Interviewer: What is the target?

Designer: It is a NodB homology domain-containing protein from Paenibacillus sp. AR247, and the sequence may cover just one domain. The binder is a 70-residue minibinder.

Interviewer: The target sequence is: MPATNFLIVSTVGNPKHPGLPKLTWTQVKLMHRSGIDFYSHTFDSHAYAYVRPEGKTHDRLEPMLMGPEHNKTTGHVETEQEYIRRVKGDLTRADQILRNEIGNRRDILAFPYGGYTQQVLGLCRNLGIQVVFTVKPGIDGPGQYMGYRVNAGGMDNNPIALVESMKHAESLRGYSKAG

The starting binder is: QYIPDDPDMSLESMVLVLRHYLEEEAGRISPEDVQQLKDLIQKAAEEGDPKIAREAIKLFNKVMAEVENQ

This is the structural model for those sequences.
């Protein structure tokens, strides 16, 4: 059955990217022509980092979309403006590449590790990005994804319903769900 | 403490998460297990091999399950 795949876009065509074997754009395009949908799992924000959430004085180890990053090598802590600029740049780059390569007509995003903030949701609304949430990060298999669809500025309110296994993957997450 | 085995987690993130939680839990783990985990995590980082990092995650979760049952 055709399925939906959420790509970490920076990994496509990059055989040295660590982790599972990565697709080439030729492969993505062939799969897309066969009926597989591809949407964003960000450009390059599928990582944990030390973050300092707004209003906090201590770092937490969180998905990097969840707040201003504290770069431990340089000592720099992102300002709120730098954080939002980083996320905006990443999300727009991912969707632009998907539009250019496979002609996507909707910008749909699943957050790495389910990590986001209300600021990032607001950004998605302003950018017209539709957000899909998963209950269990790390869902195996295409097309098996259950979560809440949040209309973050998209033009289509139809729900996206995916099936996922009920497992304990949430034990590491510190993210919150919109709604 | 559990670390899910996420096939999309980068080597860098696996090493960071492992080191962070190993340090946090070290006082509850035998010194031998702490050293074994440190060596395995270091090997994963030095060799650039995500399979070794996933092996370290499995070992960490096993050790923490044993600690929880004491």
């Amino acid at each position: 059955m055709p399925a939906t795949n959420f790509l970490i876009v920076s990994t496509v065509g990059n055989p040295k990217h660590p982790g599972l074997p990565k697709l080439t754009w030729t492969q993505v395009k062939l799969m897309h022509r066969s009926g597989i949908d591809f949407y964003s799992h960000t450009f390059d924000s599928h990582a944990y980092a030390y973050v300092r959430p707004e209003g906090k004085t201590h770092d937490r180890l969180e998905p990097m979309l969840m707040g201003p990053e504290h770069n431990k090598t340089t000592g720099h802590v992102e300002t709120e403006q730098e954080y939002i600029r980083r996320v905006k740049g990443d999300l727009t780059r991912a969707d632009q590449i998907l539009r250019n390569e496979i002609g996507n007509r909707r910008d749909i995003l699943a957050f790495p590790y389910g990590g986001y903030t209300q600021q990032v949701l607001g950004l998605c609304r302003n950018l017209g990005i539709q957000v899909v949430f998963t209950v269990k990060p790390g869902i195996d298999g295409p097309g098996q994804y259950m979560g809440y669809r949040v209309n973050a500025g998209g033009m289509d309110n139809n729900p996206i319903a995916l099936v996922e296994s009920m497992k304990h993957a949430e034990s590491l997450r510190g993210y919150s769900k919109a709604g | 403490q559990y670390i899910p085995d996420d096939p999309d987690m980068s080597l860098e993130s696996m090493v960071l998460v492992l080191r962070h939680y190993l340090e946090e839990e070290a006082g509850r783990i035998s010194p031998e297990d702490v050293q074994q985990l440190k060596d395995l995590i270091q090997k994963a980082a030095e060799e650039g091999d995500p399979k070794i990092a996933r092996e370290a995650i499995k070992l960490f979760n096993k050790v923490m399950a044993e600690v929880e049952n004491q």

Where is the site?

Designer: It takes in the target's Y48, Y50 and L61 on strands, and loop residues including I8, H46, A47 and Y113. The binder meets it mainly with its opening loop and first helix. All the structures and outcomes here are predictions from modeled interfaces, not measurements. Each variant is compared with the baseline, the best design up to that point.

Interviewer: The first variant is P7R+L11D. What do those binder residues touch?

Designer: P7, in the loop, rests against target L20, and L11, in the first helix, only grazes target P18. The pair is predicted to be neutral, so the baseline stays. The variant has no reliable placement on the target, but tolerance of two new charges suggests that neither original contact contributes much.

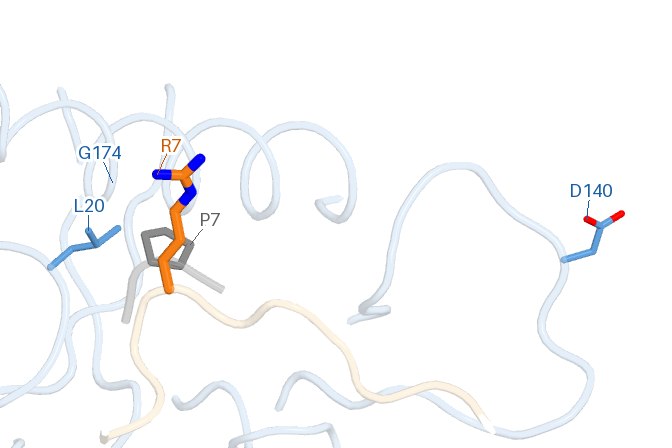
P7R is shown with target L20, D140 and G174, with the old side chain gray, the new one orange and target residues blue. Each close-up shows one of several predicted models, with close polar atoms joined by dashes; a bond that most other predictions lack is treated as absent in the text.

Interviewer: What about L16E?

Designer: Binder L16 lies in the first helix against target Y50 and L61. Computed binding goes down with glutamate, and leucine stays. The new contacts are uncertain, but a carboxylate is costly to take out of water and probably suits this nonpolar patch poorly.

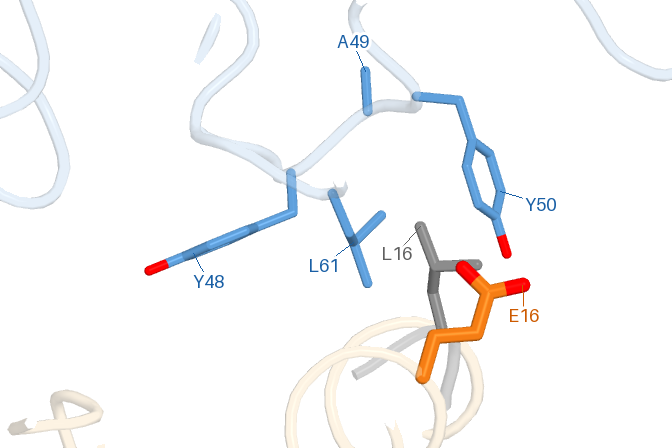
L16E is shown with target Y48, A49, Y50 and L61.

Interviewer: And L16K+P50T?

Designer: This replaces the same leucine, along with P50 in the binder's third helix, which touches target G19. The calculation rates it about level with the baseline, and it is not kept. No dependable pose emerges. Lysine's long hydrocarbon stem might partly stand in for leucine while its charge reaches water, or P50T might offset a loss.

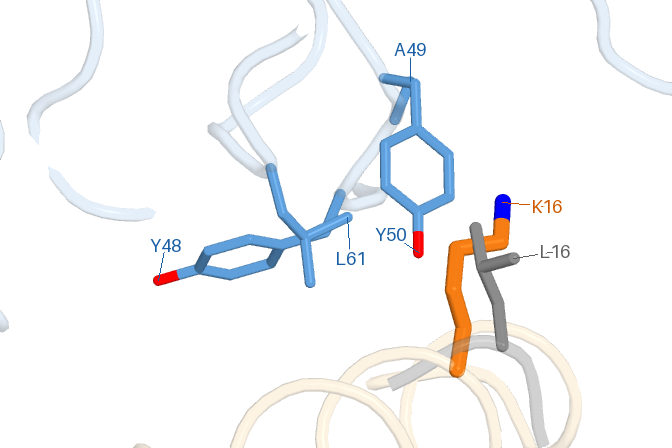
L16K is shown with target Y48, A49, Y50 and L61.

Interviewer: What happens with V17M?

Designer: Binder V17 sits in the first helix, touching target Y48 and L61. Methionine is predicted to be neutral, so valine remains. Its contacts cannot be assigned with confidence, though a flexible nonpolar chain could plausibly adapt to the same surface.

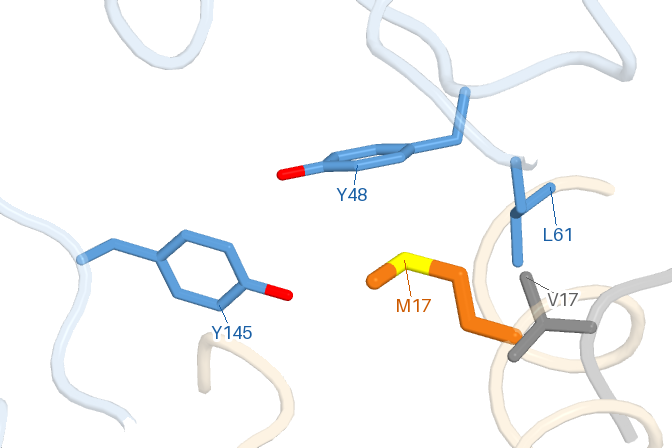
V17M is shown with target Y48, L61 and Y145.

Interviewer: How does L11I+V17Y fare?

Designer: Binder L11 has its light contact with target P18, and V17 meets Y48 and L61. The pair is disfavored by the calculation and dropped. Its placement is unclear. A rigid tyrosine ring may be too bulky where valine and methionine fit, but the isoleucine could share the blame.

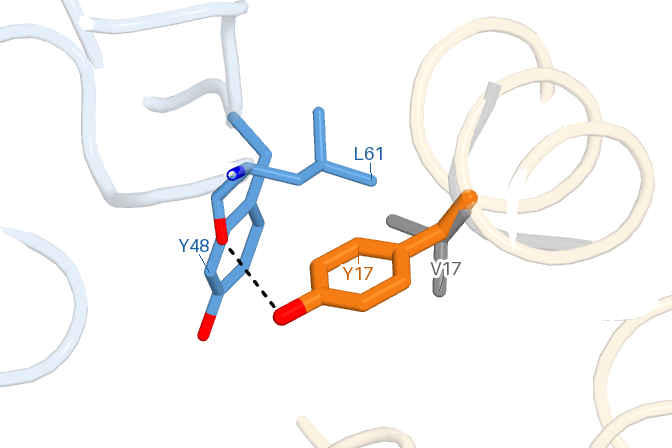
V17Y is shown with target Y48 and L61.

Interviewer: Take M9Y next.

Designer: M9, in the binder's loop, lies against target Y48 and Y113. Tyrosine is predicted to be deleterious, and methionine stays. The model does not settle on a pose. My inference is that a flexible, nonpolar side chain conforms to those rings better than another stiff ring with a polar tip.

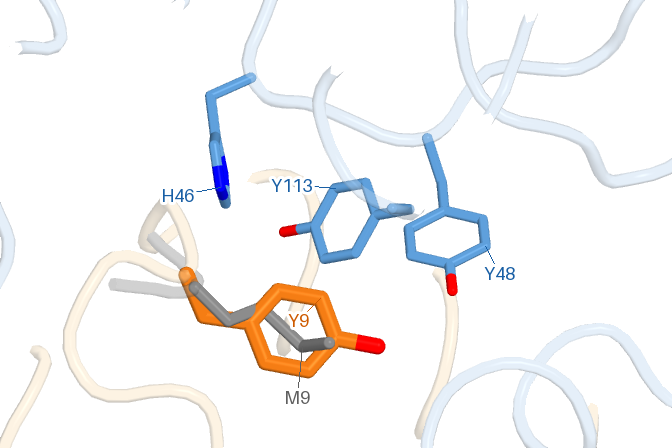
M9Y is shown with target H46, Y48 and Y113.

Interviewer: What does D8W+L16A do?

Designer: Binder D8, in the loop, touches target I8 and makes a backbone hydrogen bond to H46, while L16 covers Y50 and L61. Computed binding goes down, so neither is adopted. The resulting contacts are unknown. Tryptophan might crowd the loop and alanine might leave the nonpolar patch uncovered, and this variant cannot separate the two.

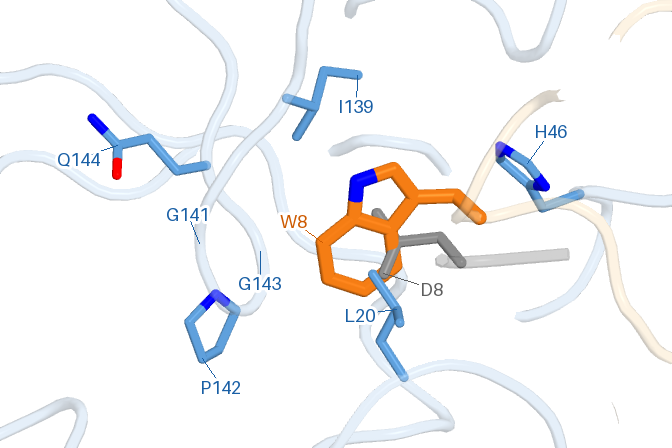
D8W is shown with target L20, H46, I139, G141, P142, G143 and Q144.

Interviewer: And I3K+H20V?

Designer: I3, in the binder's loop, has no lasting target contact. H20, in the first helix, hydrogen-bonds to target Y50 and leans on both Y50 and L61. The calculation disfavors the pair, leaving the baseline as it is. There is no trustworthy pose, but valine's side chain cannot form that hydrogen bond. That is a likely cost, although I3K may also matter.

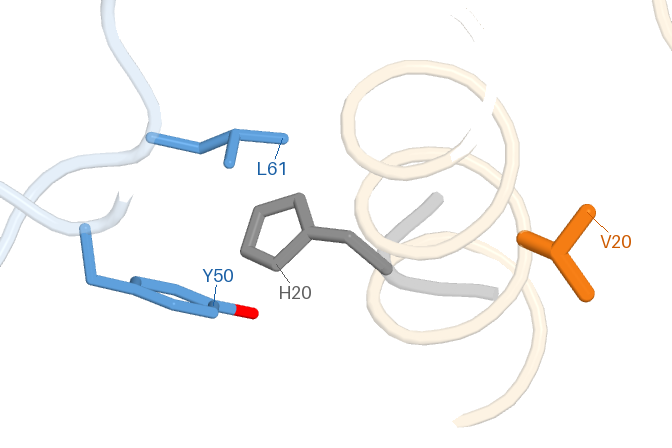
H20V is shown with target Y50 and L61, with the variant laid onto the earlier design's pose.

Interviewer: What about D6I?

Designer: Binder D6 is a loop residue resting against target Y113. Isoleucine is predicted to be deleterious and is not kept. With its placement uncertain, I can only suggest that the small polar aspartate supports a loop shape that a branched, nonpolar residue disturbs. Being next to a tyrosine does not necessarily make a position a hydrophobic one.

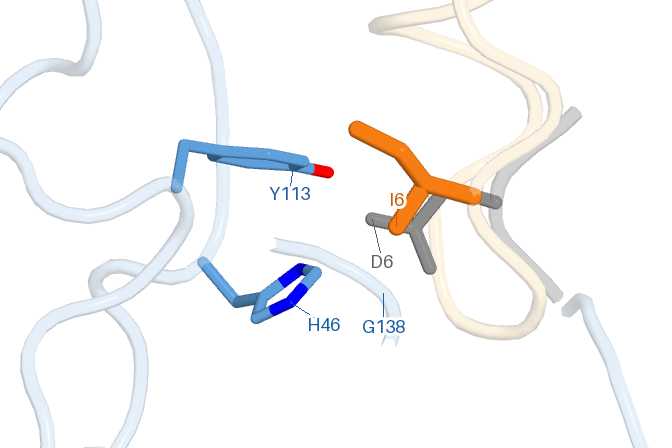
D6I is shown with target H46, Y113 and G138, with the variant laid onto the earlier design's pose.

Interviewer: How does L11E compare?

Designer: This replaces the binder leucine that brushes target P18. Computed binding is essentially unchanged, and the baseline stands. The pose is again unresolved, but the result fits a position at the edge of the interface, where a charge can stay in water.

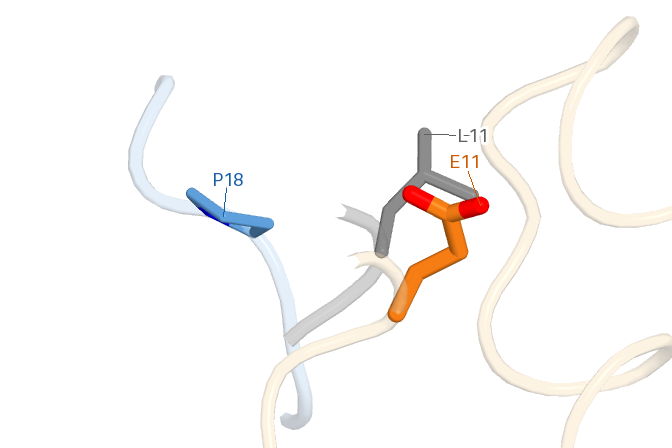
L11E is shown with target P18.

Interviewer: What happens with S13E+G27D?

Designer: Both are in the binder's first helix. S13 hydrogen-bonds to the backbone of target Y48, and G27 has no persistent target contact. Computed binding goes up sharply, and this becomes the baseline.

E13 keeps the bond to the Y48 backbone, adds one to target Y113, and nestles against A47 and Y48. The binder also shifts: its Y21 gains a hydrogen bond to the backbone of target L61, its H20 loses both the bond and the packing with Y50, and its P50 leaves G19. A carboxylate linking separate parts of the site is an attractive explanation. However, D27, though still away from the target, could affect the helix, so the credit belongs to the pair.

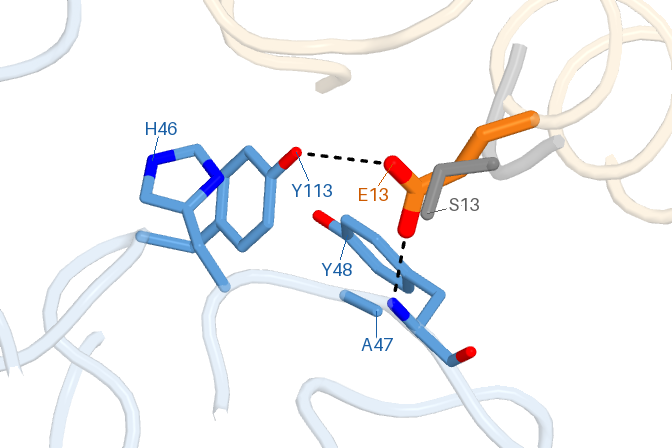
S13E is shown with target H46, A47, Y48 and Y113.

Interviewer: Then E13Y?

Designer: Binder E13 touches target A47 and Y48 and hydrogen-bonds to the Y48 backbone and Y113. Tyrosine is strongly disfavored by the calculation, so glutamate stays. No convincing pose is found. A large ring with a single hydroxyl probably cannot reproduce the carboxylate's bonding in that space.

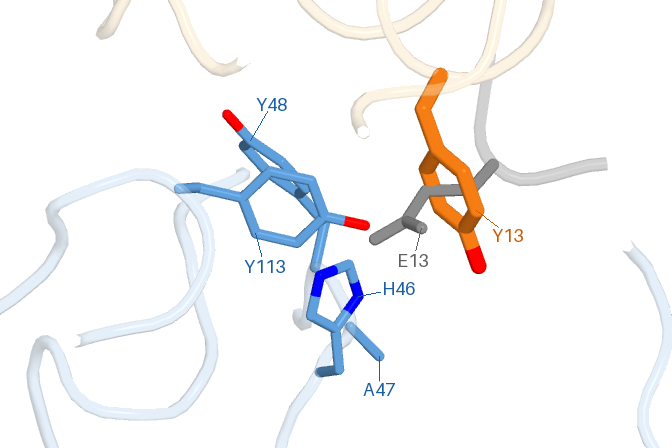
E13Y is shown with target H46, A47, Y48 and Y113.

Interviewer: And E13D?

Designer: It replaces the same glutamate, the link between target Y48 and Y113. Aspartate is predicted to be beneficial and is carried forward. D13 keeps those hydrogen bonds and the contact with A47 and Y48. The pose shifts, and a salt bridge that the previous baseline had between binder D8 and target K22 disappears. The contacts alone do not explain the gain. Perhaps the shorter side chain makes the same bonds while giving up less freedom of movement.

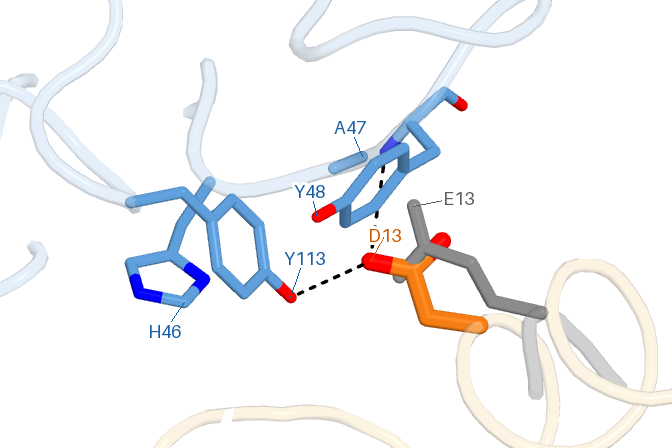
E13D is shown with target H46, A47, Y48 and Y113.

Interviewer: What does L16S do on this baseline?

Designer: Here binder L16 rests on target L61. Computed binding goes down steeply, and leucine is retained. Serine hardly reaches L61, and binder D13 loses its hydrogen bond to Y113. The leucine's nonpolar bulk probably both covers the target and holds the helix where D13 can bond.

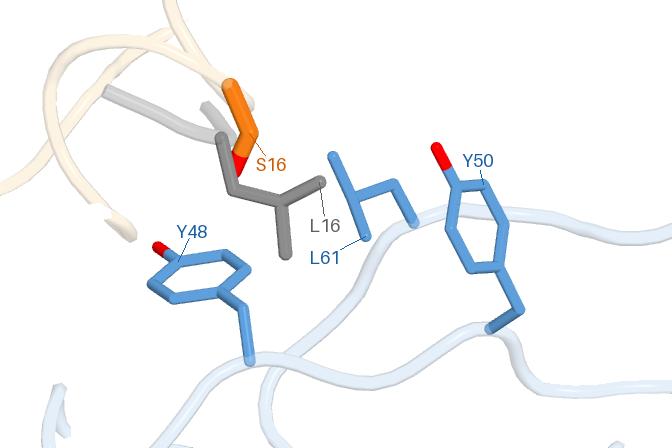
L16S is shown with target Y48, Y50 and L61.

Interviewer: How about M9D?

Designer: Binder M9 still contacts target Y48 and Y113. The replacement is predicted to be highly deleterious and is discarded. D9 touches Y113 and hydrogen-bonds to it, but the Y48 contact is gone, the pose moves, and binder D13 loses its own bond to Y113. The two aspartates may compete for that tyrosine. A new hydrogen bond seems a poor trade when it costs both an existing bond and nonpolar packing.

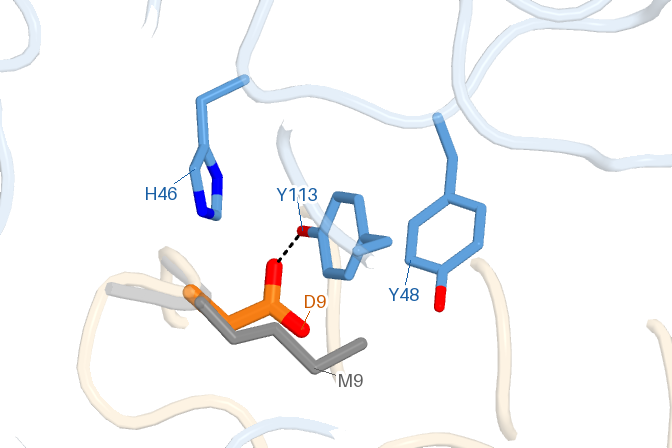
M9D is shown with target H46, Y48 and Y113.

Interviewer: And M9K+L16F?

Designer: These replace the binder methionine against target Y48 and Y113 and the leucine against L61. The calculation heavily disfavors the pair, and both original residues stay. The variant cannot be placed reliably. Lysine may bring an unwelcome charge to the tyrosines, or phenylalanine may be the wrong shape for the leucine's spot, but neither is tested alone.

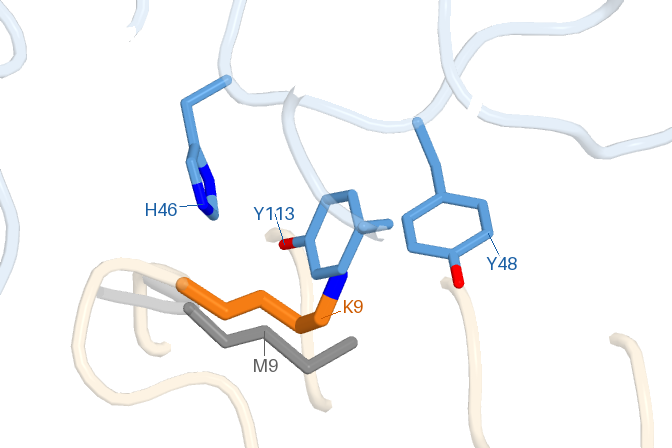
M9K is shown with target H46, Y48 and Y113, with the variant laid onto the earlier design's pose.

Interviewer: What about P50V?

Designer: In the current baseline, P50 in the binder's third helix makes no sustained contact with the target. Valine is favored by the calculation and joins the baseline. V50 makes no steady contact either, and two hydrogen bonds are lost elsewhere: binder D6 to target H46, and binder Y21 to the L61 backbone. The contacts do not account for the improvement, which might come from an effect on the binder's own fold.

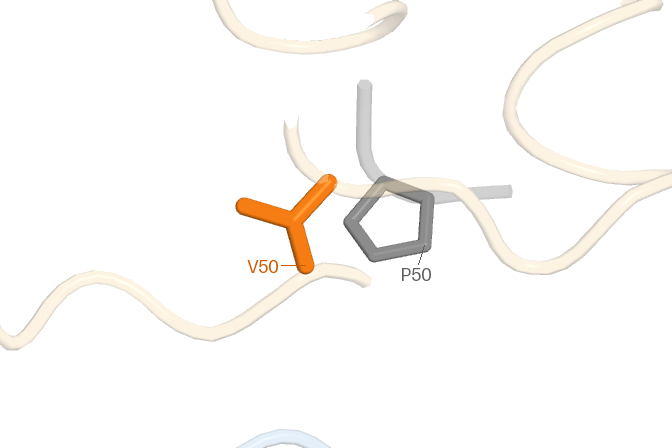
P50V is shown, with no target residue close enough to be drawn.

Interviewer: How does H20L turn out?

Designer: In this baseline, binder H20 again hydrogen-bonds to target Y50, and it touches L61. Computed binding goes down a long way with leucine, so histidine stays. The new contacts are undetermined. Leucine could offer nonpolar contact but no side-chain hydrogen bond, which suggests, in keeping with the H20V variant, that the polar ring matters.

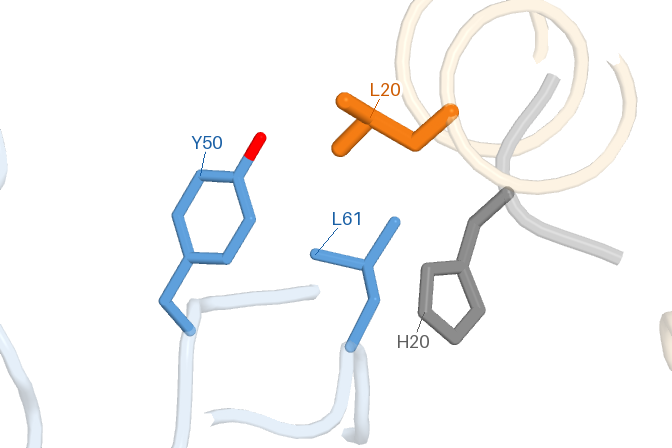
H20L is shown with target Y50 and L61.

Interviewer: Which design is best overall?

Designer: The one carrying S13D+G27D+P50V. Its predicted binding is far better than that of the start, and its interface is modeled with confidence.

Its sequence is: QYIPDDPDMSLEDMVLVLRHYLEEEADRISPEDVQQLKDLIQKAAEEGDVKIAREAIKLFNKVMAEVENQ

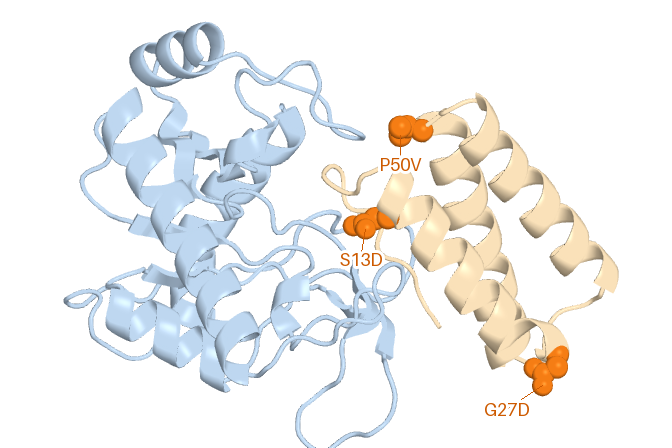
The whole final complex is shown with the target pale blue, the binder pale orange and the side chains that differ from the start as orange spheres.

Interviewer: So what does this target want from a binder?

Designer: The predictions favor a short carboxylate at binder position 13, bonding to the target's Y48 backbone and Y113. Around it they favor fitted nonpolar side chains: M9 against Y48 and Y113, L16 against Y50 and L61, and valine at 17 against Y48 and L61, with methionine tolerated there. At 20 they favor histidine, which bonds to Y50 and touches L61.

In the binder's loop, P4 and D6 rest on target Y113, and D8 on I8 and H46. Position 11 tolerates a negative charge. Away from the interface, valine at 50 is favored for unclear reasons, while the contribution of D27 is never isolated.

The predictions argue against tyrosine at 9 or 13, aspartate at 9, serine or glutamate at 16, isoleucine at 6 and a purely nonpolar side chain at 20. Large rings at 8, 16 and 17 are also suspect, though they appear only in paired replacements.